# Mutating an antibody against a VbhA antitoxin domain

The surface this antibody covers is mostly helical, with leucines, alanines and a tryptophan lying among charged side chains. It belongs to an antitoxin VbhA domain-containing protein, of which the sequence here may be a single domain.

Target: MSRLVREWLLALGLYHLTTHEDRKEIDRIIEERYGMYCDDAIAQGLVSEEEFREIVEAVLRRRRKRKKVELVEIA

Starting Fv: VH: QVQLVQSGSELKKPGASVKVSCKASGYSFTYGVMHWVRQAPGQGLEWMGWIEIYKGKPTYADDFKGRFVFSLDTSVSTAYLQISSLKAEDTAVYYCARIELKTLSLAYWGQGTLVTVSS VL: DIVMTQSPLSLPVTPGEPASISCKSSQSLLFESIGKSSLAWYLQKPGQSPQLLIYWDSNRASGVPDRFSGSGSGTDFTLKISRVEAEDVGVYYCKQNVGLPAFGQGTKLEIK

Predicted structure:
């Protein structure tokens, strides 16, 4: 798991809103977009704050959607 | 561009309360962390704590657990520091500050708010 | 808890001469994945808010003259000014962002 992704989430006040799985997904999305380890992409300045926020929002939105589907299936 | 504009200086008596505001502009005030830093006259910078904007979750440094309260009004992109039961030793300049992700450092500072507590 | 220790606390200098400020952390600030330490330097000029000078141990912030340089890694860090100018007076702070933020005590640079 990326240490820079962790620090960026802490700096945005989002770390405690994400699960370990969410953070892995964030890492994976960055790595897919840039074809390299996520800390390297961040350190090279390839990931802007705006792009990072969008990725986190997308991951959190997908988790809320999955949670809603799971509740419907149980009921 | 990111700007942090703080409320004006305050002159208070011991036992009173004060509420310092820090209005953010040039940025979406949805996510992020607002830091608060104290500087007593002739002294160094003291980190007081921060507030996570999304959930309004504060974290306080040990010396600031008690009479110091961080809060937000996201409808006006503003963070607040409230100090209750003011003491003479609360006389200081209070800064709000924000991290820039690229530097992972406090790149944006308010101009500071002088709070003077005297009888 | 990470403790930041600066030395000296007071630094009188003659204009045109070099200056050096030391900062030590009680724990390593190194991010091994990128080979840099999460250590910043700030200058607070008289009557002003602090301003960022150096980030990630050695990178100059925008608009900072090249006479300022940061060096060091892990636990030992140095800020150098190659030729001190009158506008460089103020208090210099180191700060770390590993865990809870902590400032050094400050180093007051003054013209003697």
């Amino acid at each position: 798991m990326s240490r820079l992704v962790r620090e960026w989430l802490l700096a945005l006040g989002l770390y405690h809103l994400t699960t370990h799985e969410d953070r892995k997904e964030i890492d994976r999305i960055i790595e897919e977009r840039y074809g390299m380890y996520c800390d390297d992409a961040i350190a090279q300045g390839l990931v802007s704050e705006e792009e990072f926020r969008e990725i986190v929002e997308a991951v959190l939105r997908r988790r809320r959607k999955r949670k809603k589907v799971e509740l419907v299936e149980i009921a | 561009q990111v700007q942090l504009v703080q409320s004006g200086s305050e002159l208070k008596k011991p036992g009173a309360s004060v509420k310092v505001s820090c209005k953010a502009s040039g940025y979406s005030f949805t996510y992020g962390v607002m830091h608060w830093v104290r500087q007593a006259p002739g002294q160094g910078l003291e980190w007081m704590g921060w507030i996570e904007i999304y959930k309004g979750k504060p974290t306080y440094a040990d010396d600031f657990k008690g009479r110091f309260v961080f809060s937000l009004d996201t409808s006006v992109s503003t963070a607040y520091l409230q100090i209750s039961s003011l003491k003479a030793e609360d006389t200081a300049v209070y800064y709000c500050a924000r991290i820039e992700l690229k530097t992972l450092s406090l790149a944006y500072w308010g101009q500071g708010t002088l709070v003077t507590v005297s009888s | 808890d990470i403790v930041m220790t600066q030395s000296p606390l007071s630094l009188p200098v003659t204009p045109g001469e070099p200056a050096s400020i030391s900062c030590k952390s009680s724990q390593s600030l190194l991010f091994e994945s990128i080979g840099k330490s999460s250590l910043a330097w700030y200058l607070q000029k008289p009557g002003q808010s602090p301003q960022l000078l150096i980030y990630w141990d050695s990178n100059r912030a925008s608009g900072v003259p090249d006479r300022f340089s940061g060096s060091g890694s892990g636990t030992d860090f140095t800020l150098k000014i190659s030729r001190v100018e009158a506008e460089d007076v103020g208090v210099y702070y180191c700060k770390q962002n590993v865990g809870l933020p902590a400032f050094g005590q400050g180093t007051k640079l003054e013209i003697k």

Residues are numbered sequentially along each chain, and antibody residues are marked VH or VL. All structures and shifts in binding are computed, with no measurement to confirm them. Each round mutates the incumbent, the best design so far, and is judged against it.

Round 1. VH G32M and V33L enlarge two neighbours in CDR-H1. The glycine makes a backbone hydrogen bond with target L12, and the valine grazes target L10 through G13. The pair is predicted to weaken binding greatly, and no reliable pose emerges. Extra bulk may hold the two backbones apart, though neither mutation can be singled out.

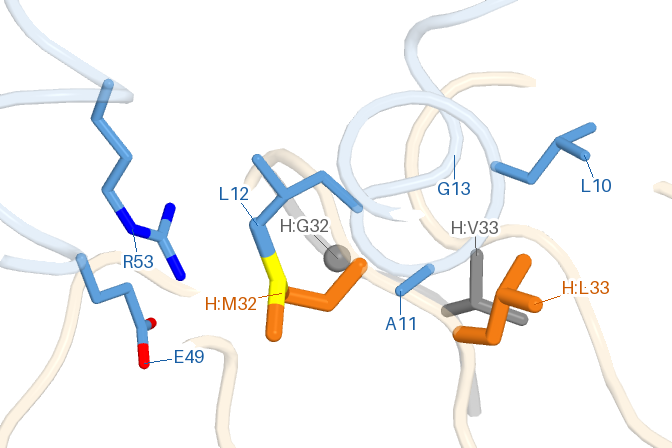
VH G32M and V33L beside target L10 through G13, with old side chains gray, new ones orange and target residues blue. In every panel, a dashed line is a polar contact in that particular model; the description keeps to bonds found in a majority of the models.

Round 2. VH Y31R replaces a CDR-H1 tyrosine that rests against target L14 and hydrogen-bonds to target E57. This is expected to reduce affinity sharply, and the model cannot place the antibody with confidence. Arginine could in principle pair with E57, but it probably covers the leucine less well than a ring and may be repelled by target R53.

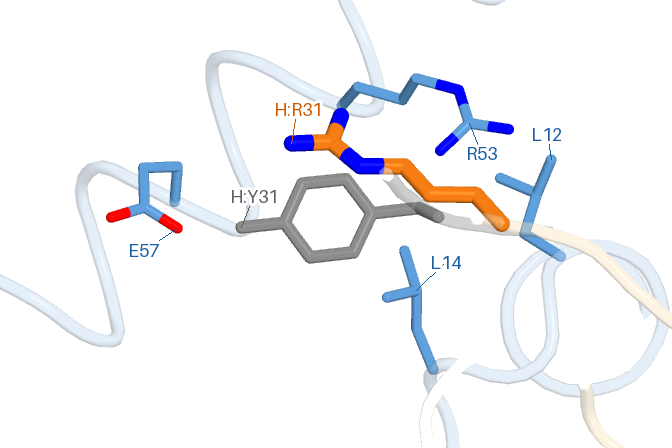
VH Y31R with target L12, L14, R53 and E57.

Round 3. VH K57I, VH L101T and VL S33D arrive together. K57 in CDR-H2 brushes target H16, while S33 in CDR-L1 hydrogen-bonds to target D39. L101 in CDR-H3 lies against target W8, L12 and E49, with a backbone hydrogen bond to W8. The variant is far inferior by the score and has no dependable pose. Plausible causes include lost hydrophobic contact at VH 101 and a new negative charge facing D39.

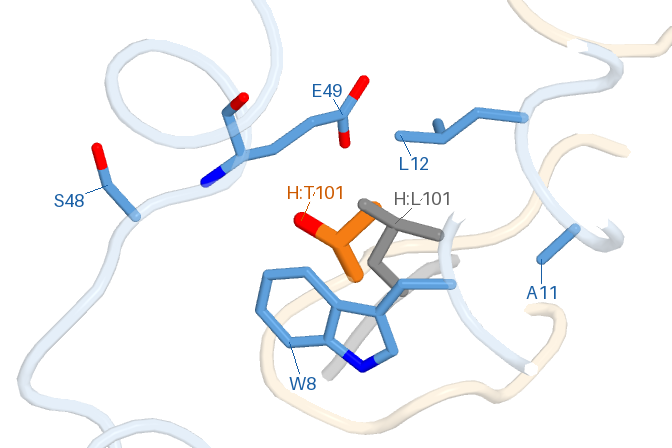
VH L101T among target W8, A11, L12 and E49.

Round 4. Three residues that hydrogen-bond through their backbones change: VH G32Y opposite target L12, VH L101A opposite target W8, and VL L30F, in CDR-L1, opposite target R3. Binding is predicted to weaken severely, leaving the pose uncertain. Alanine would give up most of the leucine's packing, and either new ring might crowd its surroundings.

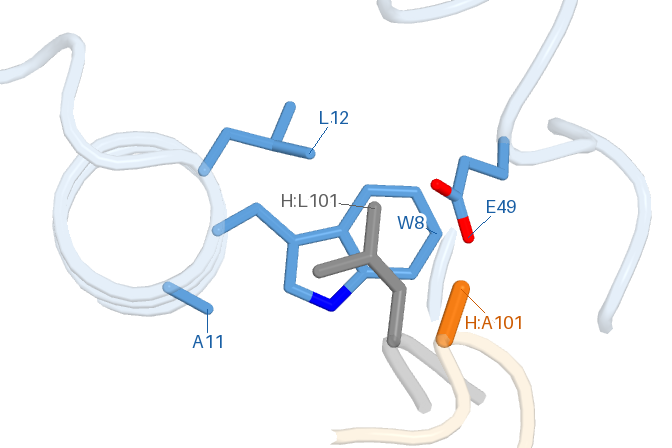
VH L101A overlaid on the earlier pose, near target W8, A11, L12 and E49.

Round 5. The mutations are VH K57R, VH K102Q and VL S33W. K57 only skims target H16, K102 in CDR-H3 has no lasting partner, and S33 bonds to target D39. The set is expected to enhance affinity and becomes the incumbent. VH R57 now leans on H16 and hydrogen-bonds to it. VH Q102 meets target W8 and bonds to the backbone of target V47, while VL W33 trades D39 for packing on target Y37 and a hydrogen bond to target D40. VH L104 also gains contact with W8. Each new side chain combines packing with a polar bond, so any of them could contribute.

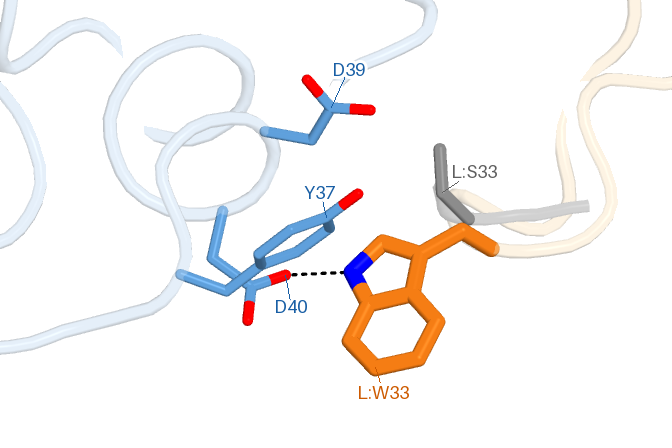
VL S33W with target Y37, D39 and D40.

Round 6. VH Y31N removes the ring touching target L14 and E57, and VH L104G removes the CDR-H3 side chain lying on target E7 and W8. A large loss of affinity is predicted, with no trustworthy pose. Stripping packing from two loops at once is the likely reason.

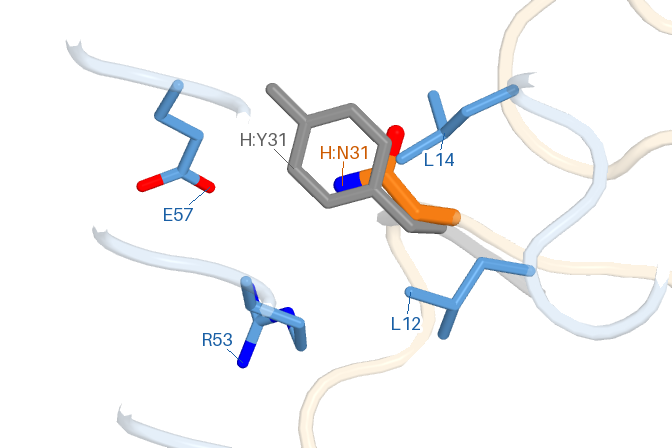
VH Y31N overlaid on the earlier pose, near target L14, R53 and E57.

Round 7. VH V33T alters a valine now resting on target A11, and VL S38I alters a CDR-L1 serine with no regular target contact. Superior by the score, the pair is carried forward. VH T33 hydrogen-bonds to the backbone of A11 through both its main chain and its side chain. VL I38 just reaches target E7, and VL I34 gains contact with target D39. Threonine adds a hydroxyl while keeping roughly valine's shape, which seems well suited to exposed backbone, but its share of the gain is not isolated.

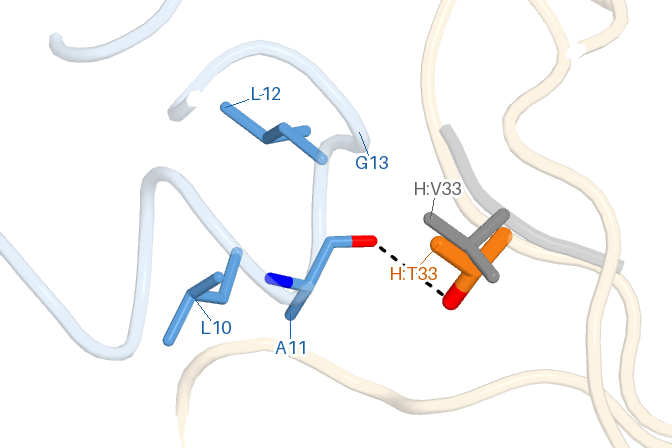
VH V33T beside target L10, A11, L12 and G13.

Round 8. VH E52D shortens a CDR-H2 side chain that sits against target G13. The mutation is predicted to weaken binding drastically, and no convincing pose remains. Since the charge is unchanged, reach or geometry probably matters, although this modest contact hardly explains so large an effect.

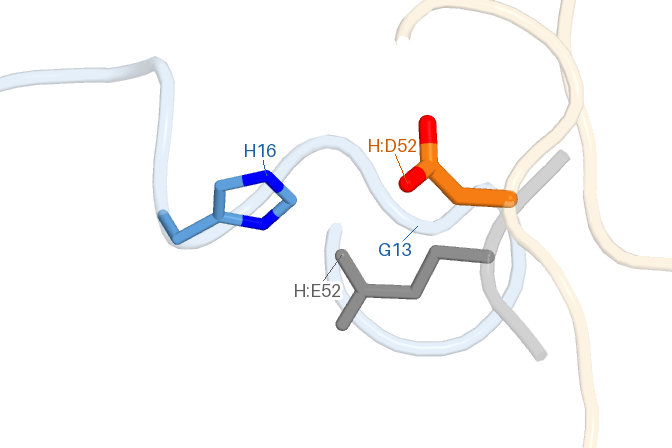
VH E52D near target G13 and H16.

Round 9. Two mutations fall in CDR-H3, VH I99T and Q102W. The isoleucine contacts target A11, while the glutamine touches target W8 and bonds to the V47 backbone. Affinity is expected to fall steeply. T99 and W102 only graze A11 and W8 respectively, and the V47 bond disappears. So do the salt bridge from VH R98 to target E49 and the contact between VL I34 and target D39, suggesting a wider disturbance of the fit.

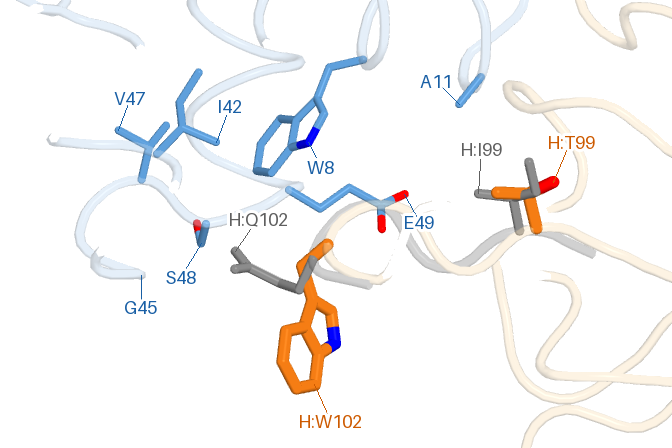
VH Q102W and I99T with target W8, A11, V47 and E49.

Round 10. VH L104S, on its own, changes the leucine covering target E7 and W8. The design is far inferior by the score and cannot be positioned reliably. Together with the glycine in round 6, this suggests that the site needs a substantial nonpolar side chain.

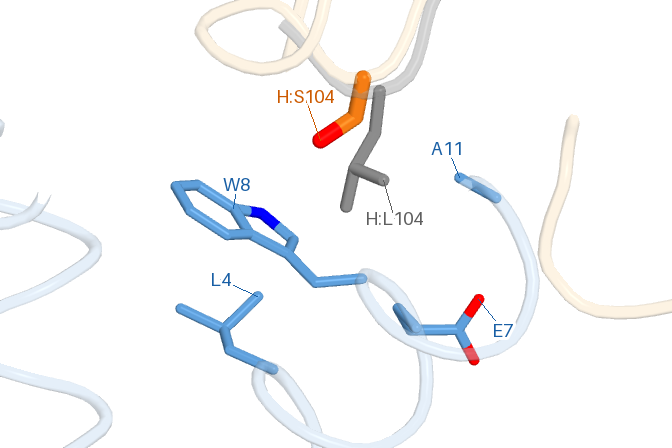
VH L104S overlaid on the earlier pose, near target L4, E7, W8 and A11.

Round 11. VH Y31A trims the tyrosine, which by now spans target L14, R53 and E57. It comes with VL L30M, at the backbone bond to target R3. The combination is predicted to weaken binding. VH A31 makes only glancing contact with target L12 and R53, VL M30 merely brushes R3, and VL W33 loses its packing on target D40. The missing ring is a likely cause, but both sites give something up.

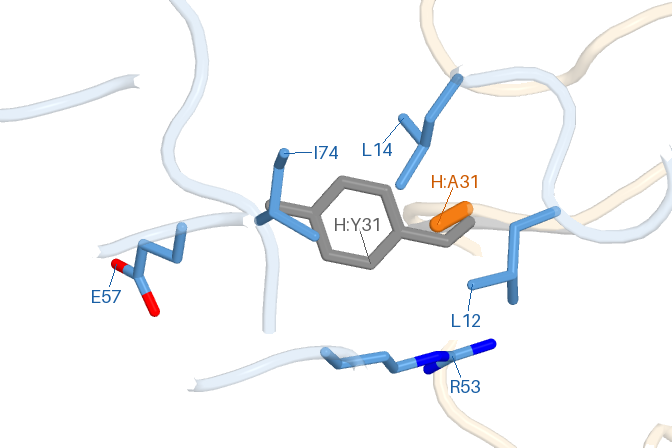
VH Y31A with target L12, L14, R53 and E57.

Round 12. VL N97V changes a CDR-L3 residue at the fringe of target E7. Predicted binding stays about the same, and the incumbent stands. Valine is just as loosely engaged with E7, so there appears to be little to gain or lose in this swap.

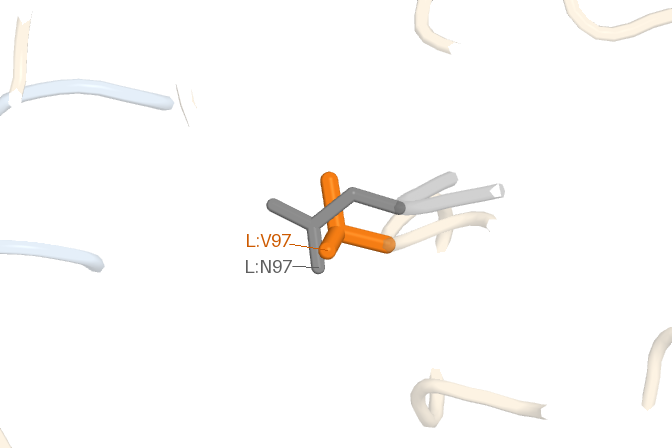
VL N97V, with no target residue close enough to draw.

Round 13. VH T33S, R57I and L101T touch all three heavy-chain loops. T33 bonds to target A11, R57 bonds to target H16, and L101 nestles among target W8, A11, L12 and E49. The trio is expected to reduce affinity heavily and yields no credible pose. Serine keeps a hydroxyl, but isoleucine cannot reproduce arginine's hydrogen bond and threonine offers less hydrophobic surface than leucine. Those last two replacements also shared round 3, so their effects remain entangled.

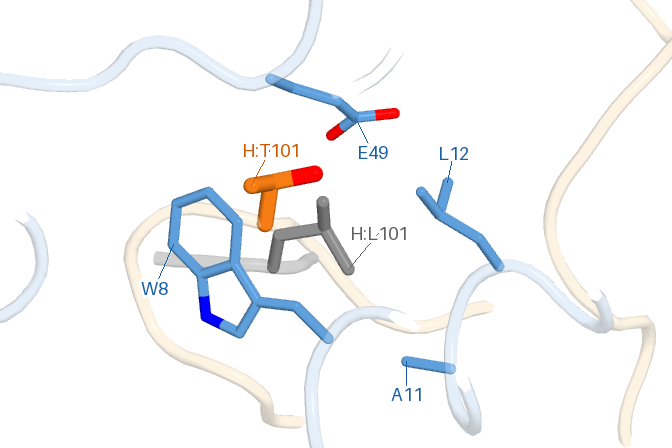
VH L101T overlaid on the earlier pose, among target W8, A11, L12 and E49.

Round 14. VL F31Y adds a hydroxyl to a CDR-L1 ring lying across target R3, L4 and E7. It is predicted to strengthen binding, making this the new incumbent. The tyrosine keeps R3 and L4, leaves E7, and both packs against and hydrogen-bonds to target D39. That new bond probably explains the gain, which comes even though VL I34 loses contact with L4.

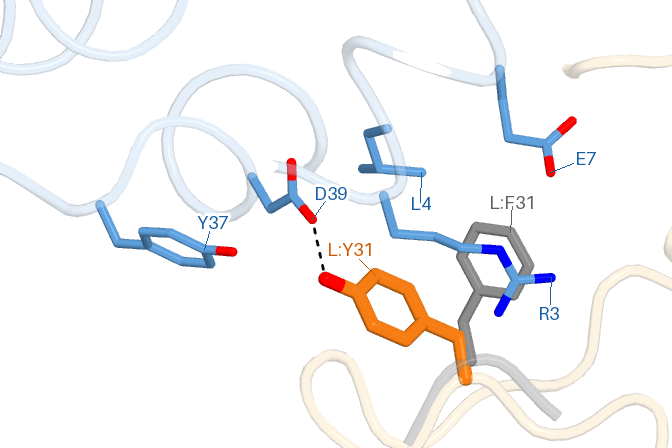
VL F31Y with target R3, L4, E7 and D39.

Round 15. VH L101W enlarges the leucine set against target W8, L12 and E49, and VL V98Y enlarges a CDR-L3 valine that skims target R3. By the score, the result is far inferior. VH W101 reaches additionally to target S48 and F52, while VL Y98 only brushes R3 and E7. Meanwhile VH Y31 loses packing on target E57, VH T33 its side-chain bond to target A11, and VH Q102 its packing on W8. The tryptophan may be levering other heavy-chain contacts away.

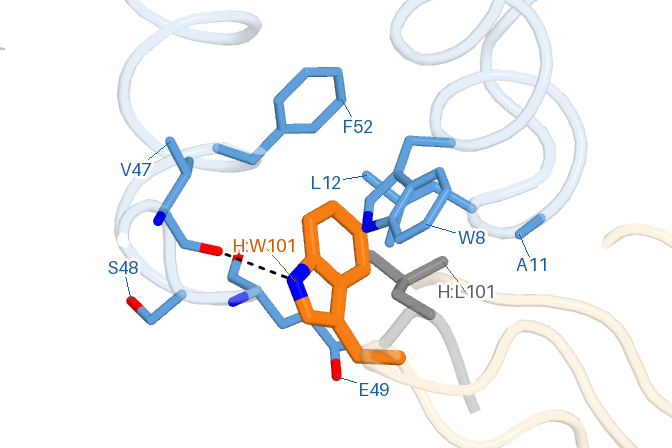
VH L101W among target W8, L12, S48, E49 and F52.

Round 16. VH Y31N and G32E are combined with VL V98I. The tyrosine covers target L14, R53 and E57, the glycine bonds to target L12, and the valine lightly touches target R3. These mutations are expected to reduce affinity. VH N31 keeps L14 and makes a backbone bond to R53, but loses E57. VH E32 preserves the L12 bond, so that bond does not require glycine. VL I98 remains peripheral, and VH T33 gains packing on target A11. Losing the tyrosine is the likeliest cost.

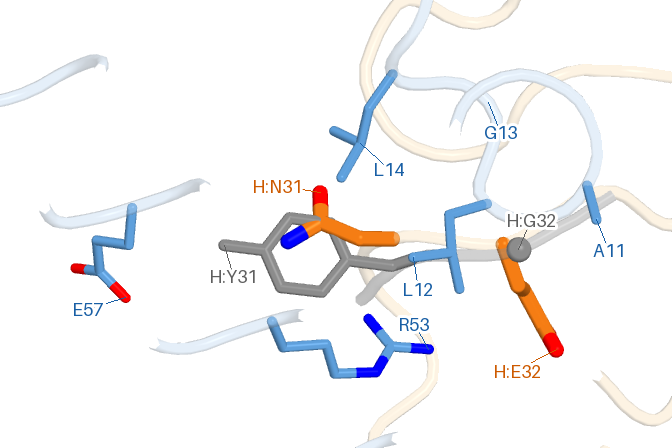
VH Y31N and G32E with target L12, L14, R53 and E57.

Round 17. VH L106F changes a CDR-H3 residue with no persistent target contact. Affinity is expected to be essentially unchanged, and the mutation is not kept. Phenylalanine finds no steady partner on the target either.

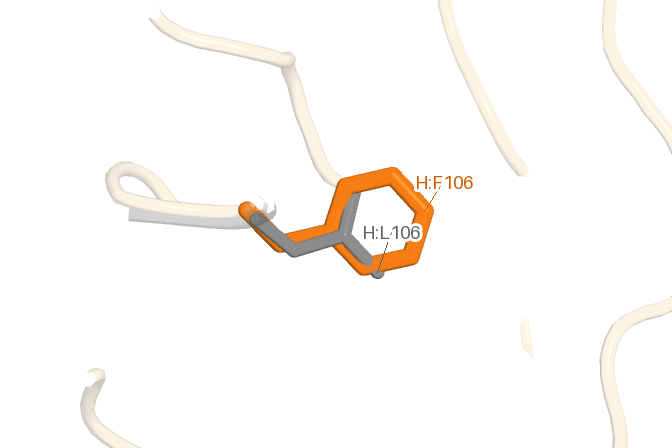
VH L106F, with no target residue near enough to show.

The best design is the incumbent from round 14, carrying VH V33T, K57R and K102Q with VL F31Y, S33W and S38I. It is far superior to the start by the score, and its interface is modelled with confidence.

Final Fv: VH: QVQLVQSGSELKKPGASVKVSCKASGYSFTYGTMHWVRQAPGQGLEWMGWIEIYKGRPTYADDFKGRFVFSLDTSVSTAYLQISSLKAEDTAVYYCARIELQTLSLAYWGQGTLVTVSS VL: DIVMTQSPLSLPVTPGEPASISCKSSQSLLYEWIGKSILAWYLQKPGQSPQLLIYWDSNRASGVPDRFSGSGSGTDFTLKISRVEAEDVGVYYCKQNVGLPAFGQGTKLEIK

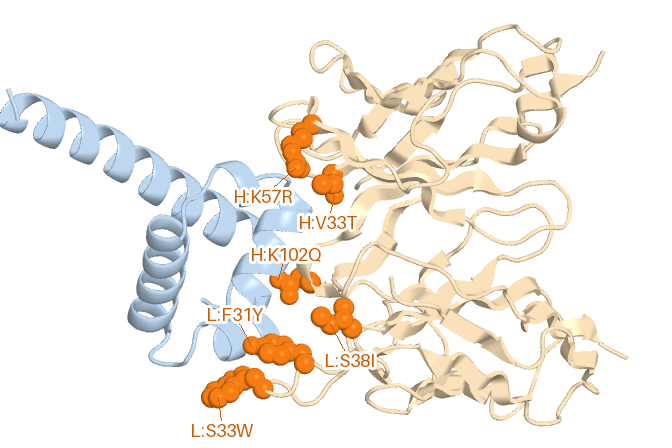
The final complex, with the target pale blue, the antibody pale orange and side chains that differ from the start as orange spheres.

The predictions favor close nonpolar packing around target W8, A11 and L12, supplied by VH I99, L101 and L104, with VH R98 forming a salt bridge to target E49. Single mutations give the clearest support for leucine at VH 104, glutamate at VH 52 against target G13, tyrosine at VH 31 across target L14, R53 and E57, and tyrosine at VL 31 bonding to target D39.

Around that core, the models favor side chains that fit closely and offer a hydrogen bond: VH T33 to the target A11 backbone, VH R57 to target H16, VH Q102 to the target V47 backbone, and VL W33 to target D40. These were gained only in combinations, so their individual worth is less certain.

The predictions argue against replacing VH Y31, shortening VH E52 or shrinking VH L104. More tentatively, they discourage changing the size of VH L101 or adding bulk at VH 32 and 33. The swaps tried at VL 97 and VH 106, which have little or no target contact, make no appreciable predicted difference.